Engineer: How does a nanobody grip a mostly helical surface where greasy and aromatic side chains lie among charged ones? The target is the addiction module toxin RelE from Desulfovibrionaceae.

Target: MPRIKWLERAVHDLDSIYEYISQDDPKSAKKVASAILNNVKNLEQHPQIGRAGRVPGTRELIVLKGAYLVAYCCNEDIEILRVLRHSQDWRGVLE

Starting nanobody: EVQLLESGGGLVQPGGSLRLSCAASGFTFSSYAMSWVRQAPGKGPEWVSGIFAKGDFTYYARSVKGRFTISRDNSKNTLYLQMNSLRAEDTAVYYCARGKGKVFFYGEESYFDYRGQGTLVTVSS

A model of the two together, with the target as the first chain:
Amino acid sequence: MPRIKWLERAVHDLDSIYEYISQDDPKSAKKVASAILNNVKNLEQHPQIGRAGRVPGTRELIVLKGAYLVAYCCNEDIEILRVLRHSQDWRGVLE
Amino acid sequence: EVQLLESGGGLVQPGGSLRLSCAASGFTFSSYAMSWVRQAPGKGPEWVSGIFAKGDFTYYARSVKGRFTISRDNSKNTLYLQMNSLRAEDTAVYYCARGKGKVFFYGEESYFDYRGQGTLVTVSS
């Protein structure tokens, strides 16, 4: 199975999402962070489950009914590029 | 300087129990997710379990789910692994490892950059 490699920016994205929510709703923060982690882990067994990404060469995993998006690429290993909230304008966020 | 010191390993019979401890210093323990990782003789490292910085979410490798319980006490800067129903295949050196952030405790080869010296668990008749 391919390994999952989280880029530093994606780690920071996840931490930021968790911290932002936890200021007002710790239970939701846990649920969101754990859901994202669990869905990303599933890519080990199903690396192509995400849709084709807006940036060529990337894929997008939709989490929590579209509230969050995980941008990744799928070469020898799976690289997690970003974790974005749906309300963000992410057409130009991927670098 | 980040320091992690594991203890509590030993020889135990199949079906037995052990509780591992990991004393942390040199960083703000409560700000980091933590993991247990094990390495059996002649094999590569295997992630065992992880816990969020706040302790509000835990996750387990399939091979140990239902038998092992990870916990932490942020007031004592200590991580724990309660291991029940031990099997011969659990024989390994067990390491605690610091995650990269508050909730990130697995998924990269770099997670081994901050680990202790390990404690040996031997499960044998």

Analyst: It has to cover the nonpolar patches without stranding polar groups. Every structure and shift in binding here is predicted, not measured. Numbering runs sequentially along each chain, changes are always in the binder, and the parent is the best design so far.

Engineer: Take Phe52 to Tyr and Lys102 to Ser. In CDR2, Phe52 lies against target Tyr18, Lys30, Ala33, Ser34 and Leu37. In CDR3, Lys102 touches target Tyr18 and Glu19 and makes a backbone hydrogen bond to Asp15. Stronger or weaker?

Analyst: Weaker, by prediction, with no reliable pose. Burying a hydroxyl or shortening the lysine could be responsible.

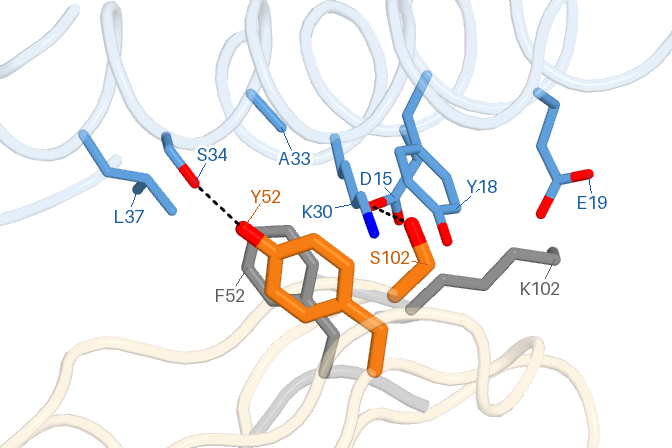
Phe52 to Tyr and Lys102 to Ser, old side chains gray and new orange, with target residues including Tyr18 and Glu19 in blue. Throughout, dashed lines are the polar contacts of just the one model drawn; the text goes by what most predictions agree on, which may be fewer bonds.

Engineer: Asp56 hydrogen-bonds to target Tyr18 and touches Lys30, while Phe104 meets target Trp6 and Val11. With Asp56 to Ser and Phe104 to Gly, would binding stay the same?

Analyst: No, it is expected to fall. The pose is uncertain, but both changes may remove useful contact.

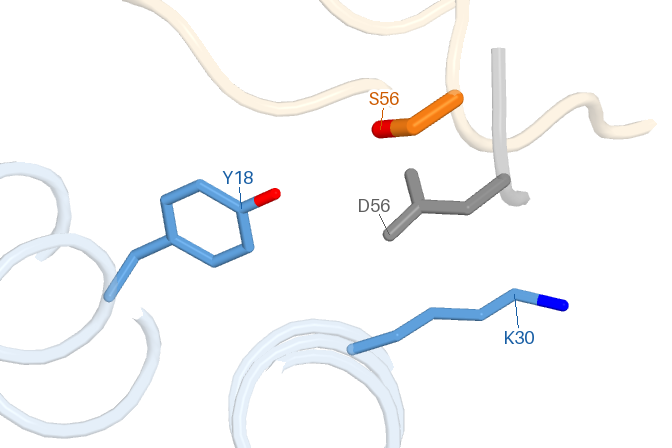
Asp56 to Ser beside target Tyr18 and Lys30.

Engineer: Rate Lys100 to Tyr, Lys102 to Ile and Tyr106 to Phe. Lys100 pairs with target Glu8, Lys102 touches Glu19, and Tyr106 rests on Lys41.

Analyst: They hurt predicted binding badly, leaving no dependable pose. Losing two positive charges beside acidic residues is a plausible cause.

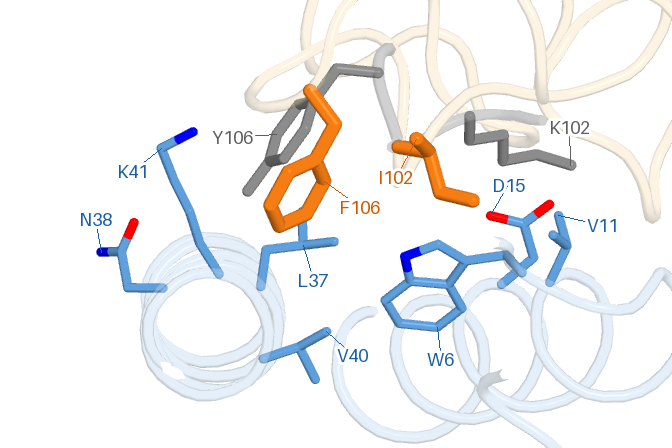
Tyr106 to Phe and Lys102 to Ile, with target Asp15, Leu37 and Lys41.

Engineer: What happens with Phe57 to Leu, Phe105 to Val and Glu108 to Asp? Phe57 touches target Lys30 and Ser34, Phe105 has no steady partner, and Glu108 meets target Lys5.

Analyst: Predicted binding rises sharply, making this the parent. Val105 settles on target Trp6 and Leu37, perhaps fitting where a ring cannot, though no change is isolated. Leu57 keeps only Lys30, Asp108 has no steady contact, and the Lys100 salt bridge and Phe104's contact with Trp6 drop out.

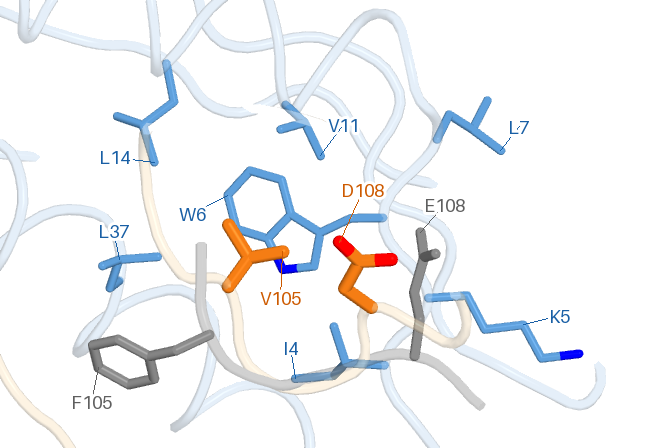
Glu108 to Asp and Phe105 to Val, with target Lys5, Trp6 and Leu37.

Engineer: Consider Phe52 to Tyr, Lys54 to Phe and Val105 to Leu. Phe52 and Lys54 touch target Tyr18, Lys54 also pairs with Glu19, and Val105 sits on Trp6 and Leu37. A stronger or weaker candidate?

Analyst: Far weaker in the prediction, with no clear placement. Crowding or the lost charge might explain it.

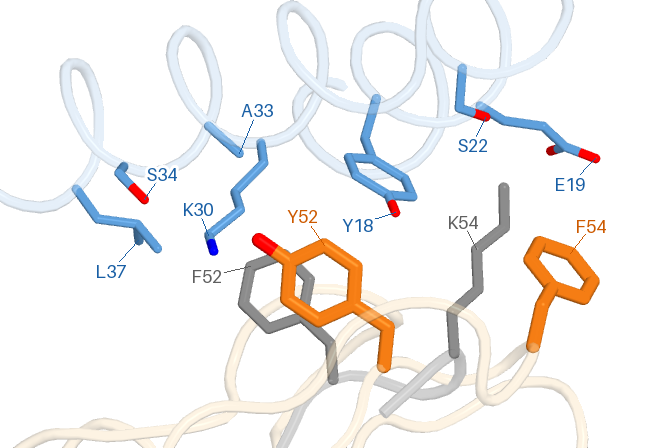
Phe52 to Tyr and Lys54 to Phe, with target Tyr18, Glu19 and Leu37.

Engineer: Would binding hold steady with Lys54 to Leu, Lys102 to Arg and Tyr106 to Pro? Both lysines reach target Glu19, and Tyr106 grazes Ile4, Trp6 and Lys41.

Analyst: No, it is computed to increase, and this becomes the parent. Arg102 takes over the Glu19 salt bridge and joins Leu54 against target Tyr18, while Pro106 meets Leu37. Arginine's long, flat-ended side chain may serve both charge pairing and packing.

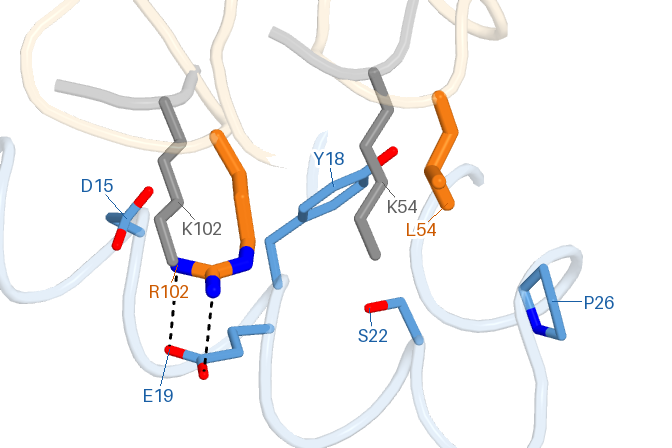
Lys102 to Arg and Lys54 to Leu, with target Asp15, Tyr18 and Glu19.

Engineer: Rate Leu54 to Lys and Arg102 to Lys, both on target Tyr18, plus Val105 to Ile, on Trp6 and Val11.

Analyst: They hurt modelled binding. Lys54 regains Glu19 and Ile105 adds Leu37, but binder positions 102 and 56 stop packing against Tyr18, suggesting that covering this ring matters.

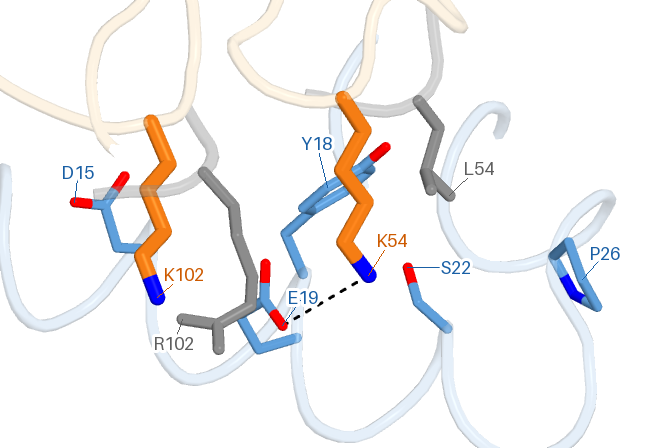
Arg102 to Lys and Leu54 to Lys, with target Asp15, Tyr18 and Glu19.

Engineer: What happens with Asp56 to Asn, Arg102 to Tyr and Val103 to Tyr? All touch target Tyr18, and Val103 also meets Leu14 and makes a backbone hydrogen bond to Asp15.

Analyst: Predicted binding drops steeply, without a trustworthy pose. Two charges vanish, and tyrosine may overfill the valine's space.

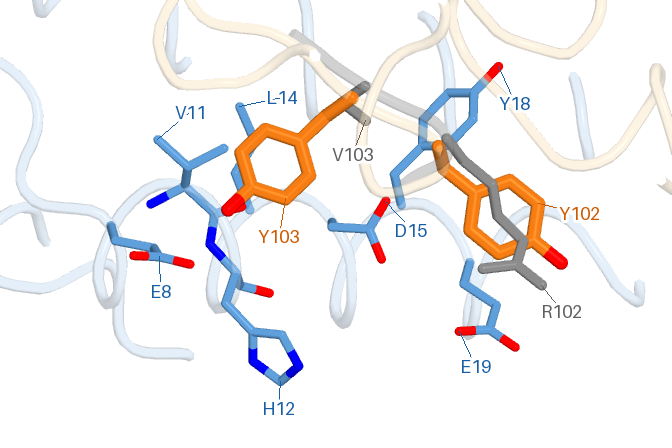
Val103 to Tyr and Arg102 to Tyr overlaid on the parent's pose, with target Leu14, Asp15 and Tyr18.

Engineer: Leu54 touches target Tyr18, Tyr59 touches Leu37, and Tyr111 contacts Val11 and bonds to Trp6's backbone. Is a mutant with Leu54 to Ile, Tyr59 to Asn and Tyr111 to Arg stronger or weaker?

Analyst: Weaker, the prediction suggests. Arg111 keeps those contacts and adds a salt bridge to target Glu8, but Ile54 only brushes Tyr18 and Asn59 loses Leu37. The lost packing seems to outweigh the new pair.

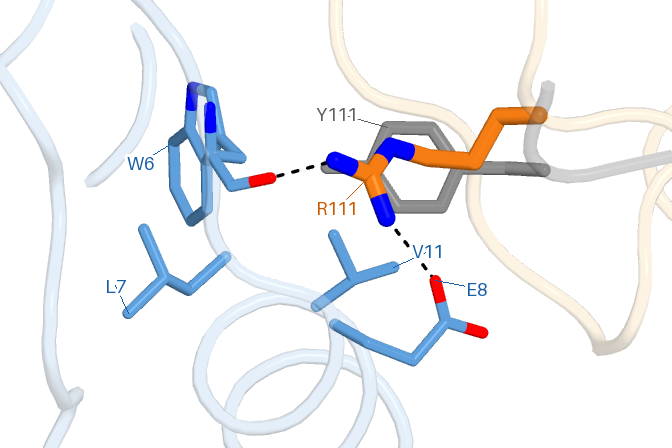
Tyr111 to Arg, with target Trp6, Glu8 and Val11.

Engineer: Would binding be unchanged by Gly101 to Asp, Val103 to Ala and Tyr111 to Trp? Gly101 skims target Asp15, Val103 covers Leu14 and Tyr18, and Tyr111 bonds to Trp6's backbone.

Analyst: No, a large decrease is predicted, with the pose unresolved. Repulsion from Asp15, a cavity or a lost hydrogen bond could each contribute.

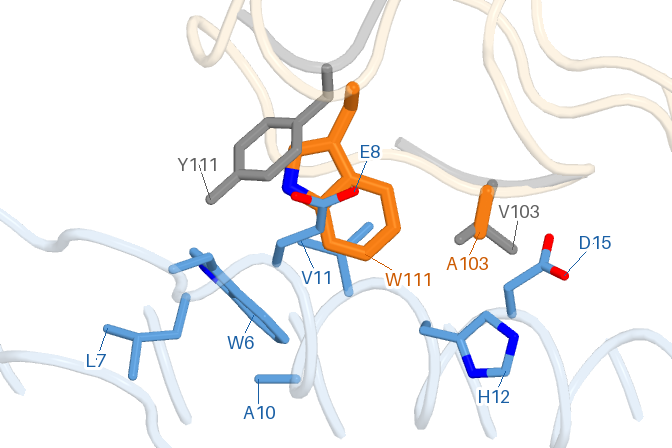
Tyr111 to Trp and Val103 to Ala overlaid on the parent's pose, with target Trp6, Val11 and Asp15.

Engineer: Rate Phe52 to Val and Asp56 to Met, both on target Tyr18, with Val105 to Ile, on Trp6 and Val11.

Analyst: They greatly hurt expected binding, and no firm pose emerges. Tyr18 presumably loses both an aromatic neighbor and a hydrogen-bond partner.

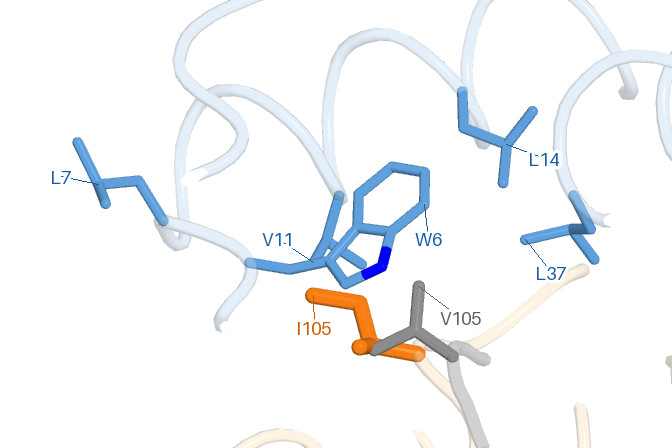
Val105 to Ile overlaid on the parent's pose, with target Trp6, Val11 and Leu37.

Engineer: What happens with Lys100 to Val, Phe104 to Tyr and Val105 to Ile? Lys100 pairs with target Glu8 in this parent, Phe104 grazes Leu37, and Val105 touches Trp6 and Val11.

Analyst: Predicted binding stays put, as does the parent. Positions 104 and 105 keep their contacts. The salt bridge goes, perhaps offset by a new bond from binder Tyr111 to Glu8's backbone.

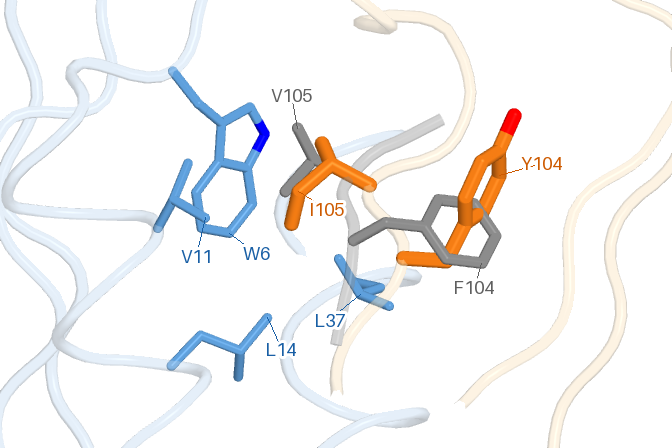
Val105 to Ile and Phe104 to Tyr, with target Trp6, Val11 and Leu37.

Engineer: Combine that same Val105 to Ile with Leu54 to Lys, on target Tyr18, and Asp108 to Glu, at a position lacking a steady partner. Stronger or weaker?

Analyst: Neither, as modelled. Glu108 touches target Trp6 and bonds to its backbone, possibly balancing Lys54's slighter contact with Tyr18. The parent stays.

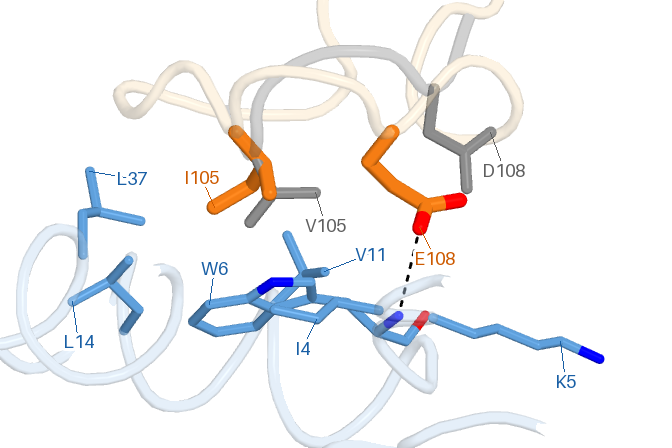
Val105 to Ile and Asp108 to Glu, with target Lys5, Trp6 and Val11.

Engineer: Ser31, in CDR1, has no steady contact, and Phe104 only skims target Leu37. With Ser31 to Lys and Phe104 to Ile, would binding remain the same?

Analyst: No, it is predicted to increase, and both are carried forward. The contacts are essentially unchanged and do not explain why.

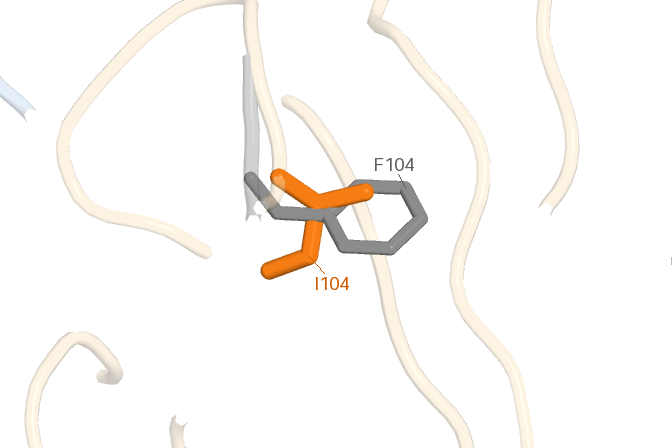
Phe104 to Ile, with no target residue near enough to draw.

Engineer: Rate Asp56 to Met, Leu57 to Ile and Val103 to His. Asp56 bonds to target Tyr18, Leu57 touches Lys30 and Ser34, and Val103 meets Leu14, Asp15 and Tyr18.

Analyst: They hurt computed binding severely, leaving placement uncertain. Methionine probably cannot replace the hydrogen bond, and histidine may be too bulky or polar.

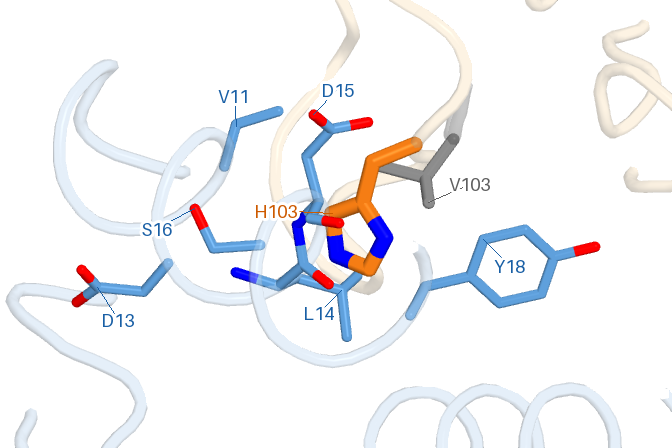
Val103 to His overlaid on the parent's pose, with target Leu14, Asp15 and Tyr18.

Engineer: What happens with Lys100 to Ile, Val105 to Ile and Asp108 to His? Lys100 pairs with target Glu8, Val105 now touches Trp6, Val11 and Leu37, and Asp108 brushes Trp6 and Val11.

Analyst: Expected binding stays level, so the parent remains. The salt bridge and position 105's Leu37 contact go, but His108 may compensate by touching target Lys5 and bonding to Ile4's backbone.

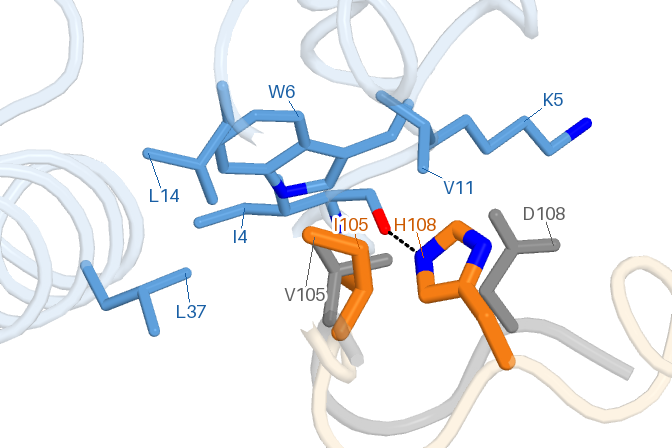
Val105 to Ile and Asp108 to His, with target Ile4, Lys5 and Trp6.

Engineer: Take Phe52 to Glu, Leu54 to Phe and Tyr111 to Arg. Phe52 covers target Tyr18, Ala33 and Leu37, Leu54 touches Tyr18, and Tyr111 bonds to the backbone from Trp6 to Glu8. Stronger or weaker?

Analyst: Far weaker, by prediction, with no convincing pose. A charge on that nonpolar patch is one likely cost.

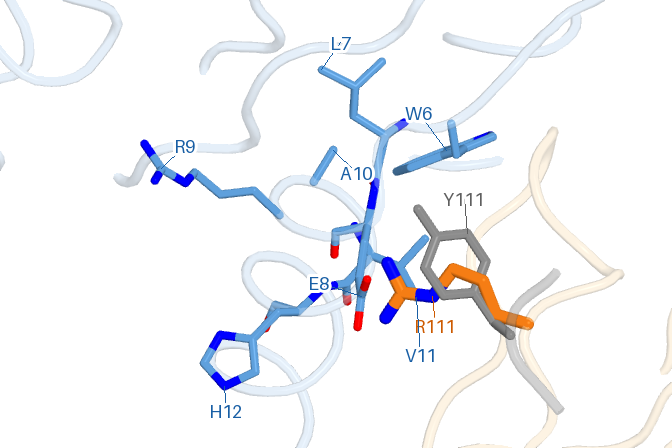
Tyr111 to Arg overlaid on the parent's pose, with target Trp6, Leu7 and Glu8.

Engineer: Which design comes out best?

Analyst: The one carrying Lys31, Leu54, Leu57, Arg102, Ile104, Val105, Pro106 and Asp108. It has a confidently modelled interface and is predicted to bind far better than the start.

Final nanobody: EVQLLESGGGLVQPGGSLRLSCAASGFTFSKYAMSWVRQAPGKGPEWVSGIFALGDLTYYARSVKGRFTISRDNSKNTLYLQMNSLRAEDTAVYYCARGKGRVIVPGDESYFDYRGQGTLVTVSS

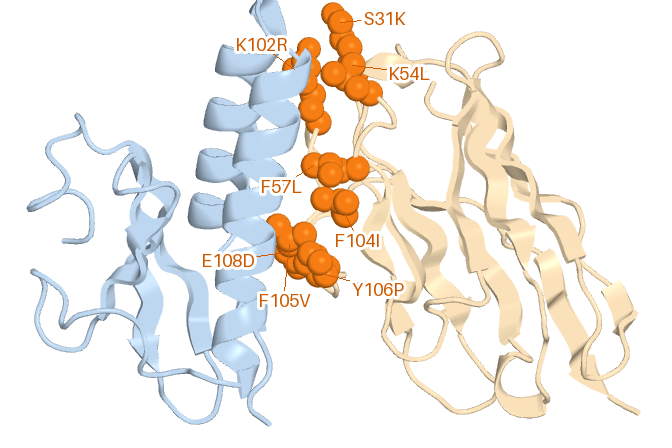
The final complex, target pale blue and binder pale orange, with changed side chains as orange spheres.

Engineer: So what does this target want?

Analyst: The predictions favor surrounding target Tyr18 with aromatic Phe52, aliphatic Leu54 and Val103, hydrogen-bonding Asp56, and Arg102, which also pairs with target Glu19. Binder positions 102 and 103 add backbone hydrogen bonds to Asp15. Near target Trp6 and Val11, they favor a compact branched residue at 105, with Tyr111 bonding to the target's backbone. The Lys100 salt bridge looks replaceable.

They argue against disturbing binder Phe52, Asp56 or Val103, or trading packing for an extra salt bridge. Every mutant combines changes, so these single-position preferences remain inferences.